The surface of FliS that this minibinder covered was built mainly from helices, with loops at its edges. It offered greasy patches of leucine, isoleucine and aromatic side chains, ringed by polar and charged groups. The target was the flagellar secretion chaperone FliS from Clostridiales bacterium, a protein that holds flagellin before export. The structures and binding effects described here all came from computation; none was measured.

Target, FliS: MNAQYQRYQKQSVNALTSGEQLVLLFEQACVNISKSINFIEKNDIFGAHNSIIKTENIFYYLIDNLDLTYPISANLFSLYNFITDRLVQANIKKDAKILYEVQKLTCELRDTWKEAEYLSRNGASK

Binder, starting sequence of 79 residues: MTEFTLAEIKAAAAKSPEPLGSAQERLLEGLDIDWDEVERLAERGEAVLADESLSEEEQAERYGEHLRAIVRVYREALR

Computed backbone of the complex, before any changes:
């Protein structure tokens, strides 16, 4: 019973292309940042910490998966490093202003990846 | 939105015939990106980080603005 349910979940995730997986990572990052802002506004320090750490871990994974032999990867590395550095500072200071800054950049990246993935799927001749 | 944990996405990516890192480069590398503008913005951002007259927070704010401008260059190439 549980094994069949887990197989369905694994099949759903495994059906995603790597571009779709990338978009999902950024969607989750945006959700986690939004949660962290809400937790800070409610003075829920534990919730803020956990949400920020989840966001950092997404970006550490993205950094680990960059192929730095490509020119664009150097720019992505700088972008992701800035985000993780700002997230660390936001967590230390519990500073929602920094989280809003990170949110803007992360969501702009999410939108960029989402549009690029859409064009990749629909860029072939119709 | 369907919830997938980072661990689940990592497991799926490990089985993918194309690694996630290649997706990051490939999805943007096919665009007609204004690389001269990206380089100009990156140089200005580096100059901000080297400017000792700015506080650390001022450096972070202005550097972030340059990074967002670079993201805008990528997004304009999508159109």
């Amino acid at each position: 019973m549980n094994a069949q349910y887990q197989r369905y979940q694994k099949q759903s995730v495994n059906a995603l292309t790597s571009g779709e997986q990338l978009v999902l990572l950024f969607e989750q990052a945006c959700v986690n940042i939004s949660k962290s802002i809400n937790f800070i506004e409610k003075n829920d320090i534990f919730g803020a910490h956990n949400s920020i750490i989840k966001t950092e871990n997404i970006f550490y994974y993205l950094i680990d998966n960059l192929d730095l032999t490509y020119p664009i990867s150097a720019n992505l590395f700088s972008l992701y490093n800035f985000i993780t550095d700002r997230l660390v500072q936001a967590n230390i200071k519990k500073d929602a202003k920094i989280l809003y800054e990170v949110q803007k950049l992360t969501c702009e990246l999410r939108d960029t990846w989402k549009e690029a993935e859409y064009l990749s799927r629909n860029g072939a001749s119709k | 939105m369907t919830e997938f944990t980072l661990a689940e996405i990592k497991a799926a990516a490990a089985k993918s015939p194309e690694p996630l890192g290649s997706a990051q480069e490939r999805l943007l590398e096919g665009l007609d990106i204004d690389w001269d503008e990206v380089e100009r913005l990156a140089e200005r951002g580096e100059a901000v980080l080297a400017d000792e007259s700015l506080s650390e927070e001022e450096q972070a704010e202005r550097y972030g603005e340059h990074l967002r401008a670079i993201v805008r260059v990528y997004r304009e190439a999508l159109r």

In the starting model, the binder's Leu6, Ile9 and Leu20 lay over the target's Leu22, Leu24, Leu25, Ile58 and Tyr61. Its Leu27, Leu28 and Tyr74 met the target's Ile72, Trp113 and Ala116, and Leu67, Val71 and Leu78 ran along Leu79, Phe82, Leu109 and Leu119. Polar contacts framed these patches. Each mutant below was compared with the parent sequence, the best design up to that point.

The first mutant carried Y63H, in the binder's helix 4, where Tyr63 had packed against the target's Phe82. Per the model, Y63H probably did not alter affinity for the target. His63 still packed against Phe82, probably because its ring is also aromatic and flat. The parent sequence was kept.

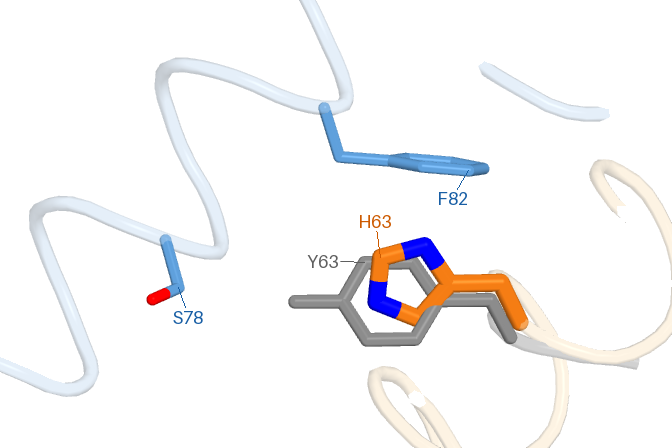
Close-up of Y63H near the target's Ser78 and Phe82, with the old side chain in gray, the new one in orange and the target's residues in blue. Throughout, dashed lines are the polar contacts of just the one model drawn; only those that persist from model to model count as bonds in the text.

The next mutant combined E57R + L67M, both in helix 4. Glu57 had formed a salt bridge with the target's Arg86 but sat near the like-charged Glu101; Leu67 had packed on the target's Leu79 and Phe82. Relative to the parent sequence, the pair was predicted to make the interaction neither stronger nor weaker. Arg57 now lay against the target's Lys97, another like charge, while Met67 kept only Leu79. Methionine is also hydrophobic, which may be why that site tolerated it. The parent sequence stayed in place.

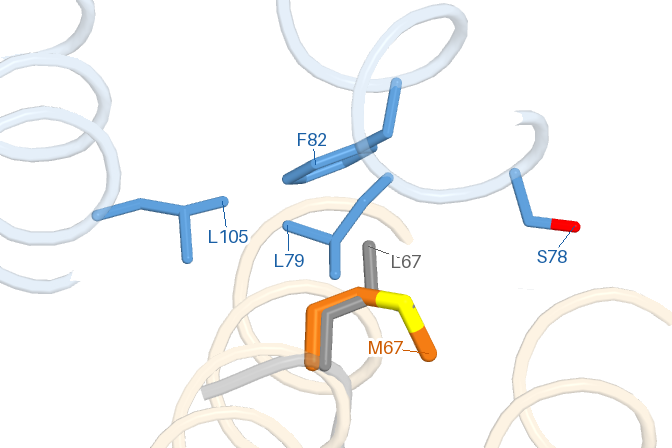
Close-up of L67M beside the target's Ser78, Leu79, Phe82 and Leu105.

I9V + E29Y followed. Ile9, in helix 1, had packed on the target's Leu24 and Leu25; Glu29, in a loop, had only grazed the target's Tyr70. Variant I9V + E29Y, scored against the target: no change in predicted affinity. Val9, one carbon shorter, held Leu25 but not Leu24, and Tyr29 packed on Tyr70. The smaller contact at one site may have offset the larger one at the other. Neither mutation was carried forward.

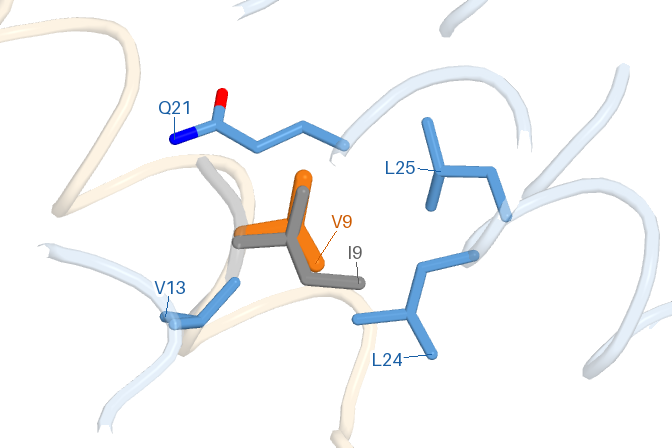
Close-up of I9V against the target's Val13, Gln21, Leu24 and Leu25.

In the L28F mutant the change fell in helix 2, where Leu28 had packed on the target's Ile72 and Trp113. With L28F applied to the binder, binding was predicted to go up, by a plain margin. Phe28 kept both contacts and added the target's Thr112 and Ala116. The likely reason is that a larger, aromatic side chain covered more of this hydrophobic patch. L28F was carried into the parent sequence.

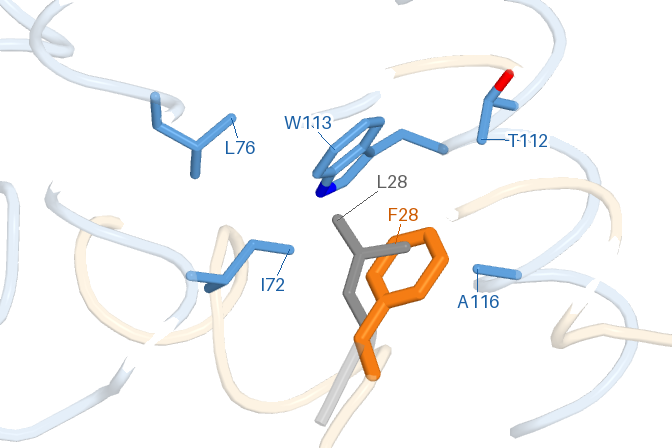
Close-up of L28F among the target's Ile72, Leu76, Thr112, Trp113 and Ala116.

L20S, also in helix 2, replaced a leucine that had packed on the target's Gln21 and Leu25. Carrying L20S, the binder was predicted to bind like the parent sequence. The small, polar Ser20 came only near the target's Asp67 and Tyr70, and a salt bridge from the binder's Glu8 to the target's Lys10 also disappeared. The contacts do not explain why these losses carried no predicted cost. The parent sequence was unchanged.

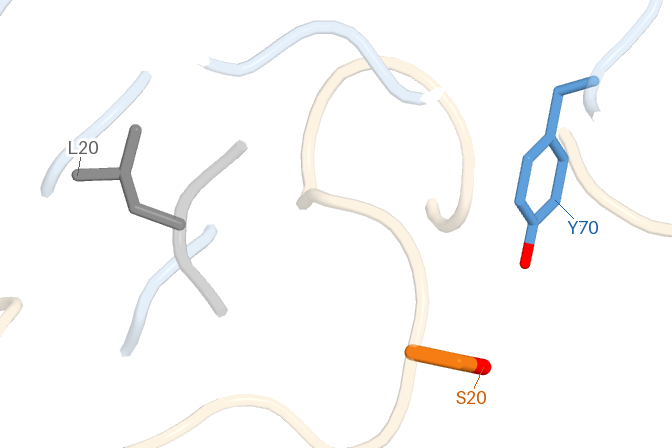
Close-up of L20S near the target's Tyr70, with the old binder laid onto the new pose.

E8D + E18K altered two acidic residues. Glu8, in helix 1, had packed on the target's Lys10 and formed a salt bridge with it; Glu18, in a loop, had merely approached the target's Ser18. With E8D + E18K, the predicted interaction was undisturbed. Asp8 kept the salt bridge, as its negative charge would allow, and the backbone of Lys18 hydrogen-bonded to Ser18. The parent sequence was retained.

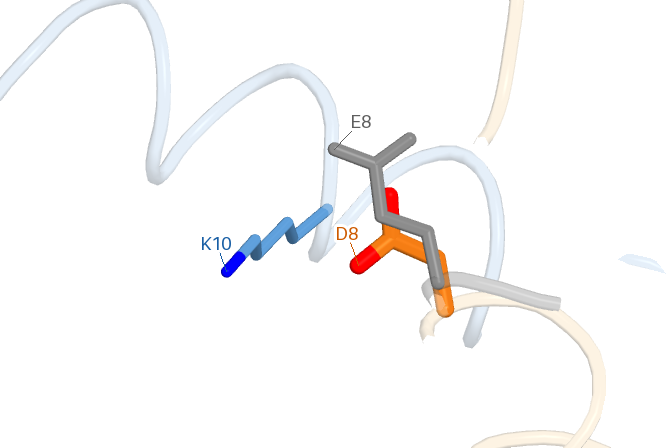
Close-up of E8D facing the target's Lys10.

The Y74S mutant changed helix 4, where Tyr74 had packed on the target's Ile72 and hydrogen-bonded to its Asn75. Per the model, Y74S probably lowered affinity for the target, and by a large amount. Ser74 made no steady contact with the target. Serine has no ring to cover Ile72, and losing that packing together with the hydrogen bond probably accounts for the drop. The mutation was discarded.

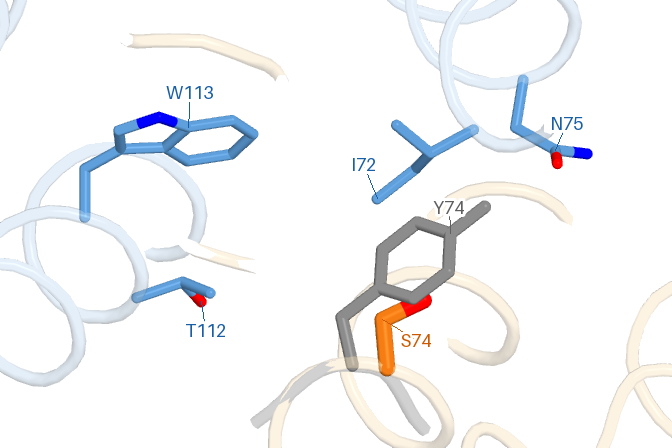
Close-up of Y74S near the target's Ile72, Asn75, Thr112 and Trp113.

E25L + Y63H paired a new site with one seen before. The side chain of Glu25, in helix 2, had hydrogen-bonded to the backbone of the target's Asp67 and to Ser73, while packing on Asp67, Tyr70 and Ile72; Tyr63 had packed on Phe82. Relative to the parent sequence, the pair was predicted to make the interaction plainly weaker. Leu25 still packed on Asp67, Tyr70 and Ser73, but its nonpolar side chain could form no hydrogen bonds. His63 again packed on Phe82. Since Y63H alone had been neutral in the earlier parent, suspicion falls on E25L, though this pair does not prove it. Neither change was kept.

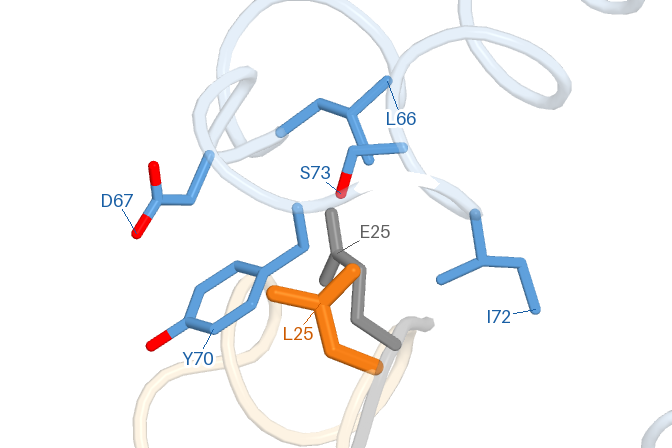
Close-up of E25L with the target's Leu66, Asp67, Tyr70, Ile72 and Ser73.

T2N + F4Q changed the binder's N-terminal loop. Thr2 had packed on and hydrogen-bonded to the target's Gln9; Phe4 had packed on Gln9, Lys10, Val13 and Leu24, with its backbone hydrogen-bonded to Gln28. Variant T2N + F4Q, scored against the target: no change in predicted affinity. Asn2 only skirted Gln28, and Gln4 made no steady contact. The contacts give no clear reason why so much lost packing went unpunished. The parent sequence stood.

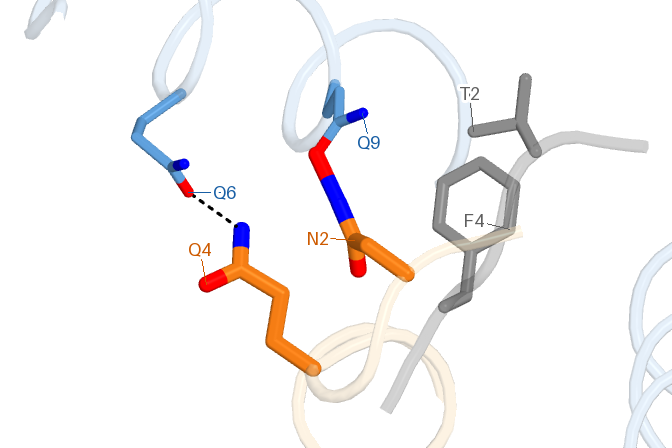
Close-up of T2N + F4Q near the target's Gln6 and Gln9, with the old binder laid onto the new pose.

E8L returned to the residue that had packed on and formed a salt bridge with the target's Lys10. With E8L applied to the binder, binding was predicted to stay flat. Leu8, uncharged, lost the salt bridge and only skimmed the target's Val13. That salt bridge probably contributed little. The parent sequence was kept.

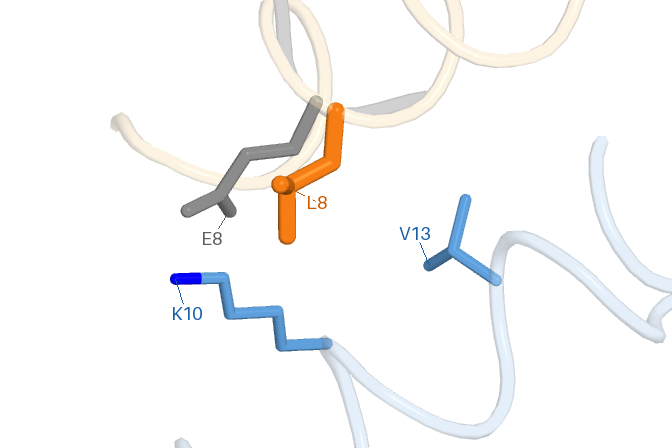
Close-up of E8L near the target's Lys10 and Val13.

K15Y + E57T came next. Lys15, in helix 1, had just grazed the target's Asn14, and Glu57 had its salt bridge with Arg86 and its like-charged neighbor Glu101. Carrying K15Y + E57T, the binder was predicted to bind like the parent sequence. Tyr15 packed on Asn14, while Thr57 made no steady contact. Uncharged threonine gave up attraction and repulsion together, which may have balanced out. Neither mutation was adopted.

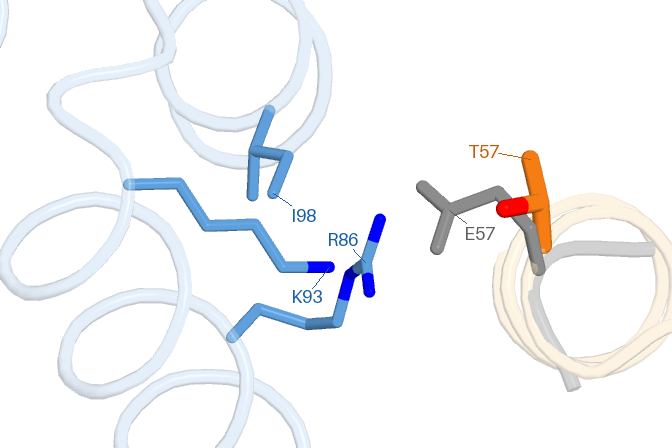
Close-up of E57T near the target's Arg86, Lys93 and Ile98.

E29N replaced the loop glutamate, which in this parent packed on the target's Tyr70. With E29N, the predicted interaction was undisturbed. Asn29 packed on the same tyrosine, so the charge at this position probably mattered little. The parent sequence remained.

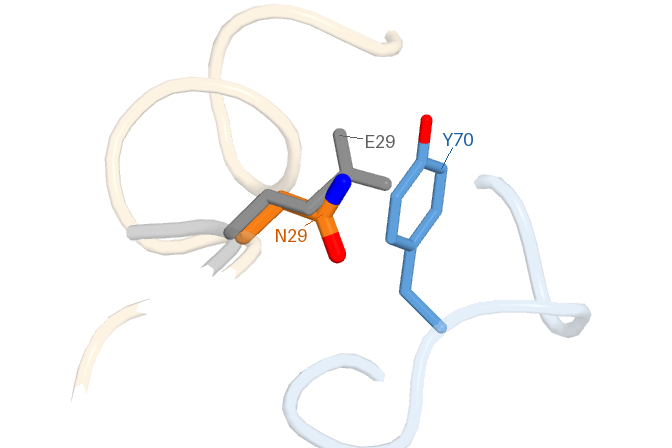
Close-up of E29N beside the target's Tyr70.

A23T + A42Y enlarged two alanines. Ala23, in helix 2, had packed on the target's Ser18; Ala42, in helix 3, had only neared Asn75. Per the model, A23T + A42Y probably did not alter affinity for the target. Thr23 added a hydrogen bond to Ser18, and the side chain of Tyr42 packed on Asn75 and hydrogen-bonded to its backbone. Meanwhile the binder's Leu20 lost its packing on Gln21 and Leu25, which may have offset these gains. The parent sequence was unchanged.

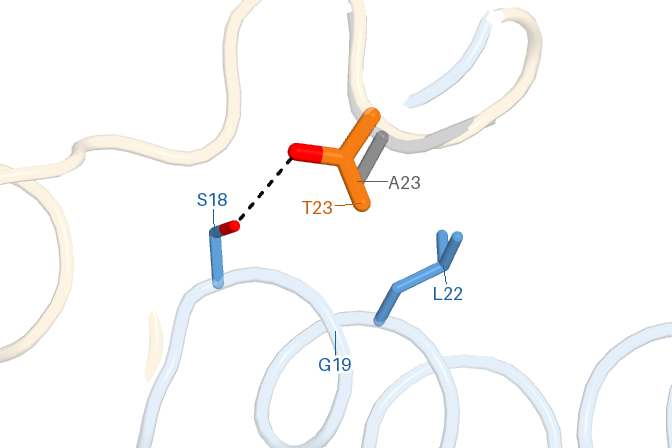
Close-up of A23T near the target's Ser18, Gly19 and Leu22.

R72Y removed a helix 4 arginine that had formed a salt bridge with the target's Glu108. Relative to the parent sequence, R72Y was predicted to make the interaction neither stronger nor weaker. Tyr72, which is uncharged, made no steady contact. The salt bridge was probably dispensable here. The mutation was not kept.

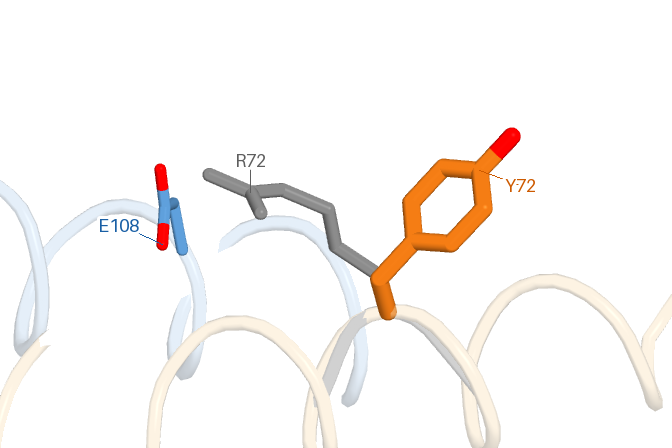
Close-up of R72Y near the target's Glu108.

F4Y + Y74F exchanged one aromatic residue for another at two sites. Phe4 had packed on the target's Gln9, Lys10, Val13 and Leu24, with a backbone hydrogen bond to Gln28; Tyr74 had packed on Ile72 and hydrogen-bonded to Asn75. Variant F4Y + Y74F, scored against the target: a plain gain in predicted affinity. Tyr4 kept Lys10, Val13 and Leu24, while Phe74 packed on both Ile72 and Asn75 without the hydrogen bond. The less polar ring may suit Ile72 better, but the two mutations were not separated, so neither can claim the gain. Both entered the parent sequence.

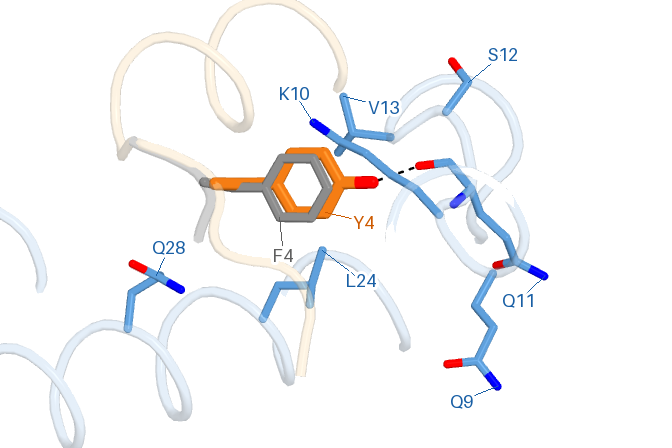
Close-up of F4Y with the target's Gln9, Lys10, Gln11, Ser12, Val13, Leu24 and Gln28.

R75K swapped one basic residue for another in helix 4. Arg75 had packed on the target's Asp111 and Thr112 and formed a salt bridge with Glu115. With R75K applied to the binder, binding was predicted to stay flat. Lys75 kept its packing on Thr112 and the salt bridge, probably because it carries the same positive charge. The parent sequence was retained.

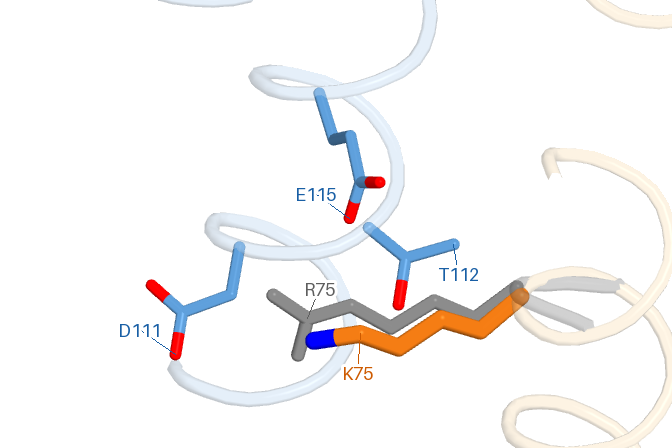
Close-up of R75K near the target's Asp111, Thr112 and Glu115.

The overall best was therefore the starting sequence with L28F + F4Y + Y74F, predicted to bind far better than the start.

Best sequence: MTEYTLAEIKAAAAKSPEPLGSAQERLFEGLDIDWDEVERLAERGEAVLADESLSEEEQAERYGEHLRAIVRVFREALR

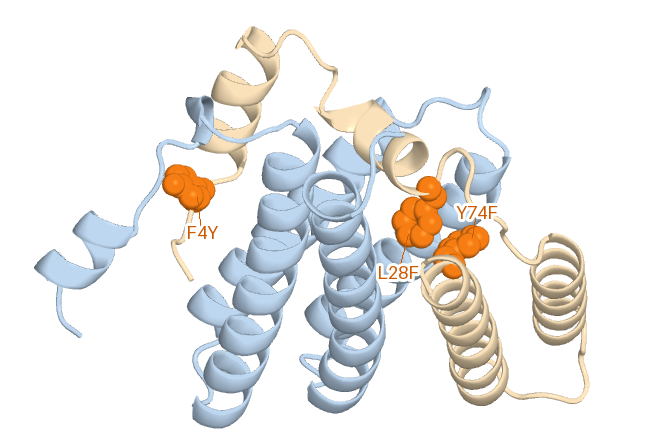
The whole final complex, with the target in pale blue, the binder in pale orange and the side chains that differ from the start as orange spheres.

The predictions favor a binder that covers the target's Ile72 and Trp113 region with aromatic side chains. Position 28 favored phenylalanine over leucine. Position 74 appeared to need a ring: serine was costly, while phenylalanine belonged to a favorable pair, so the tyrosine hydroxyl seems unnecessary. At position 25, glutamate is the safer choice, since it hydrogen-bonds around Asp67 and Ser73; leucine there is best avoided, although it was tested only alongside Y63H. Position 4 is less settled, because tyrosine came with a gain but glutamine, in another pair, cost nothing.

Elsewhere the surface looked forgiving. Positions 8, 20, 29, 57 and 72 tolerated changes of charge or polarity, alone or in pairs, and position 75 accepted either basic residue. Contacts at such sites are poor guides by themselves, since several vanished without a predicted penalty. Leu6, Trp35, Val71 and Leu78 also pack on the target in the final model, but they were never varied, so their importance remains open.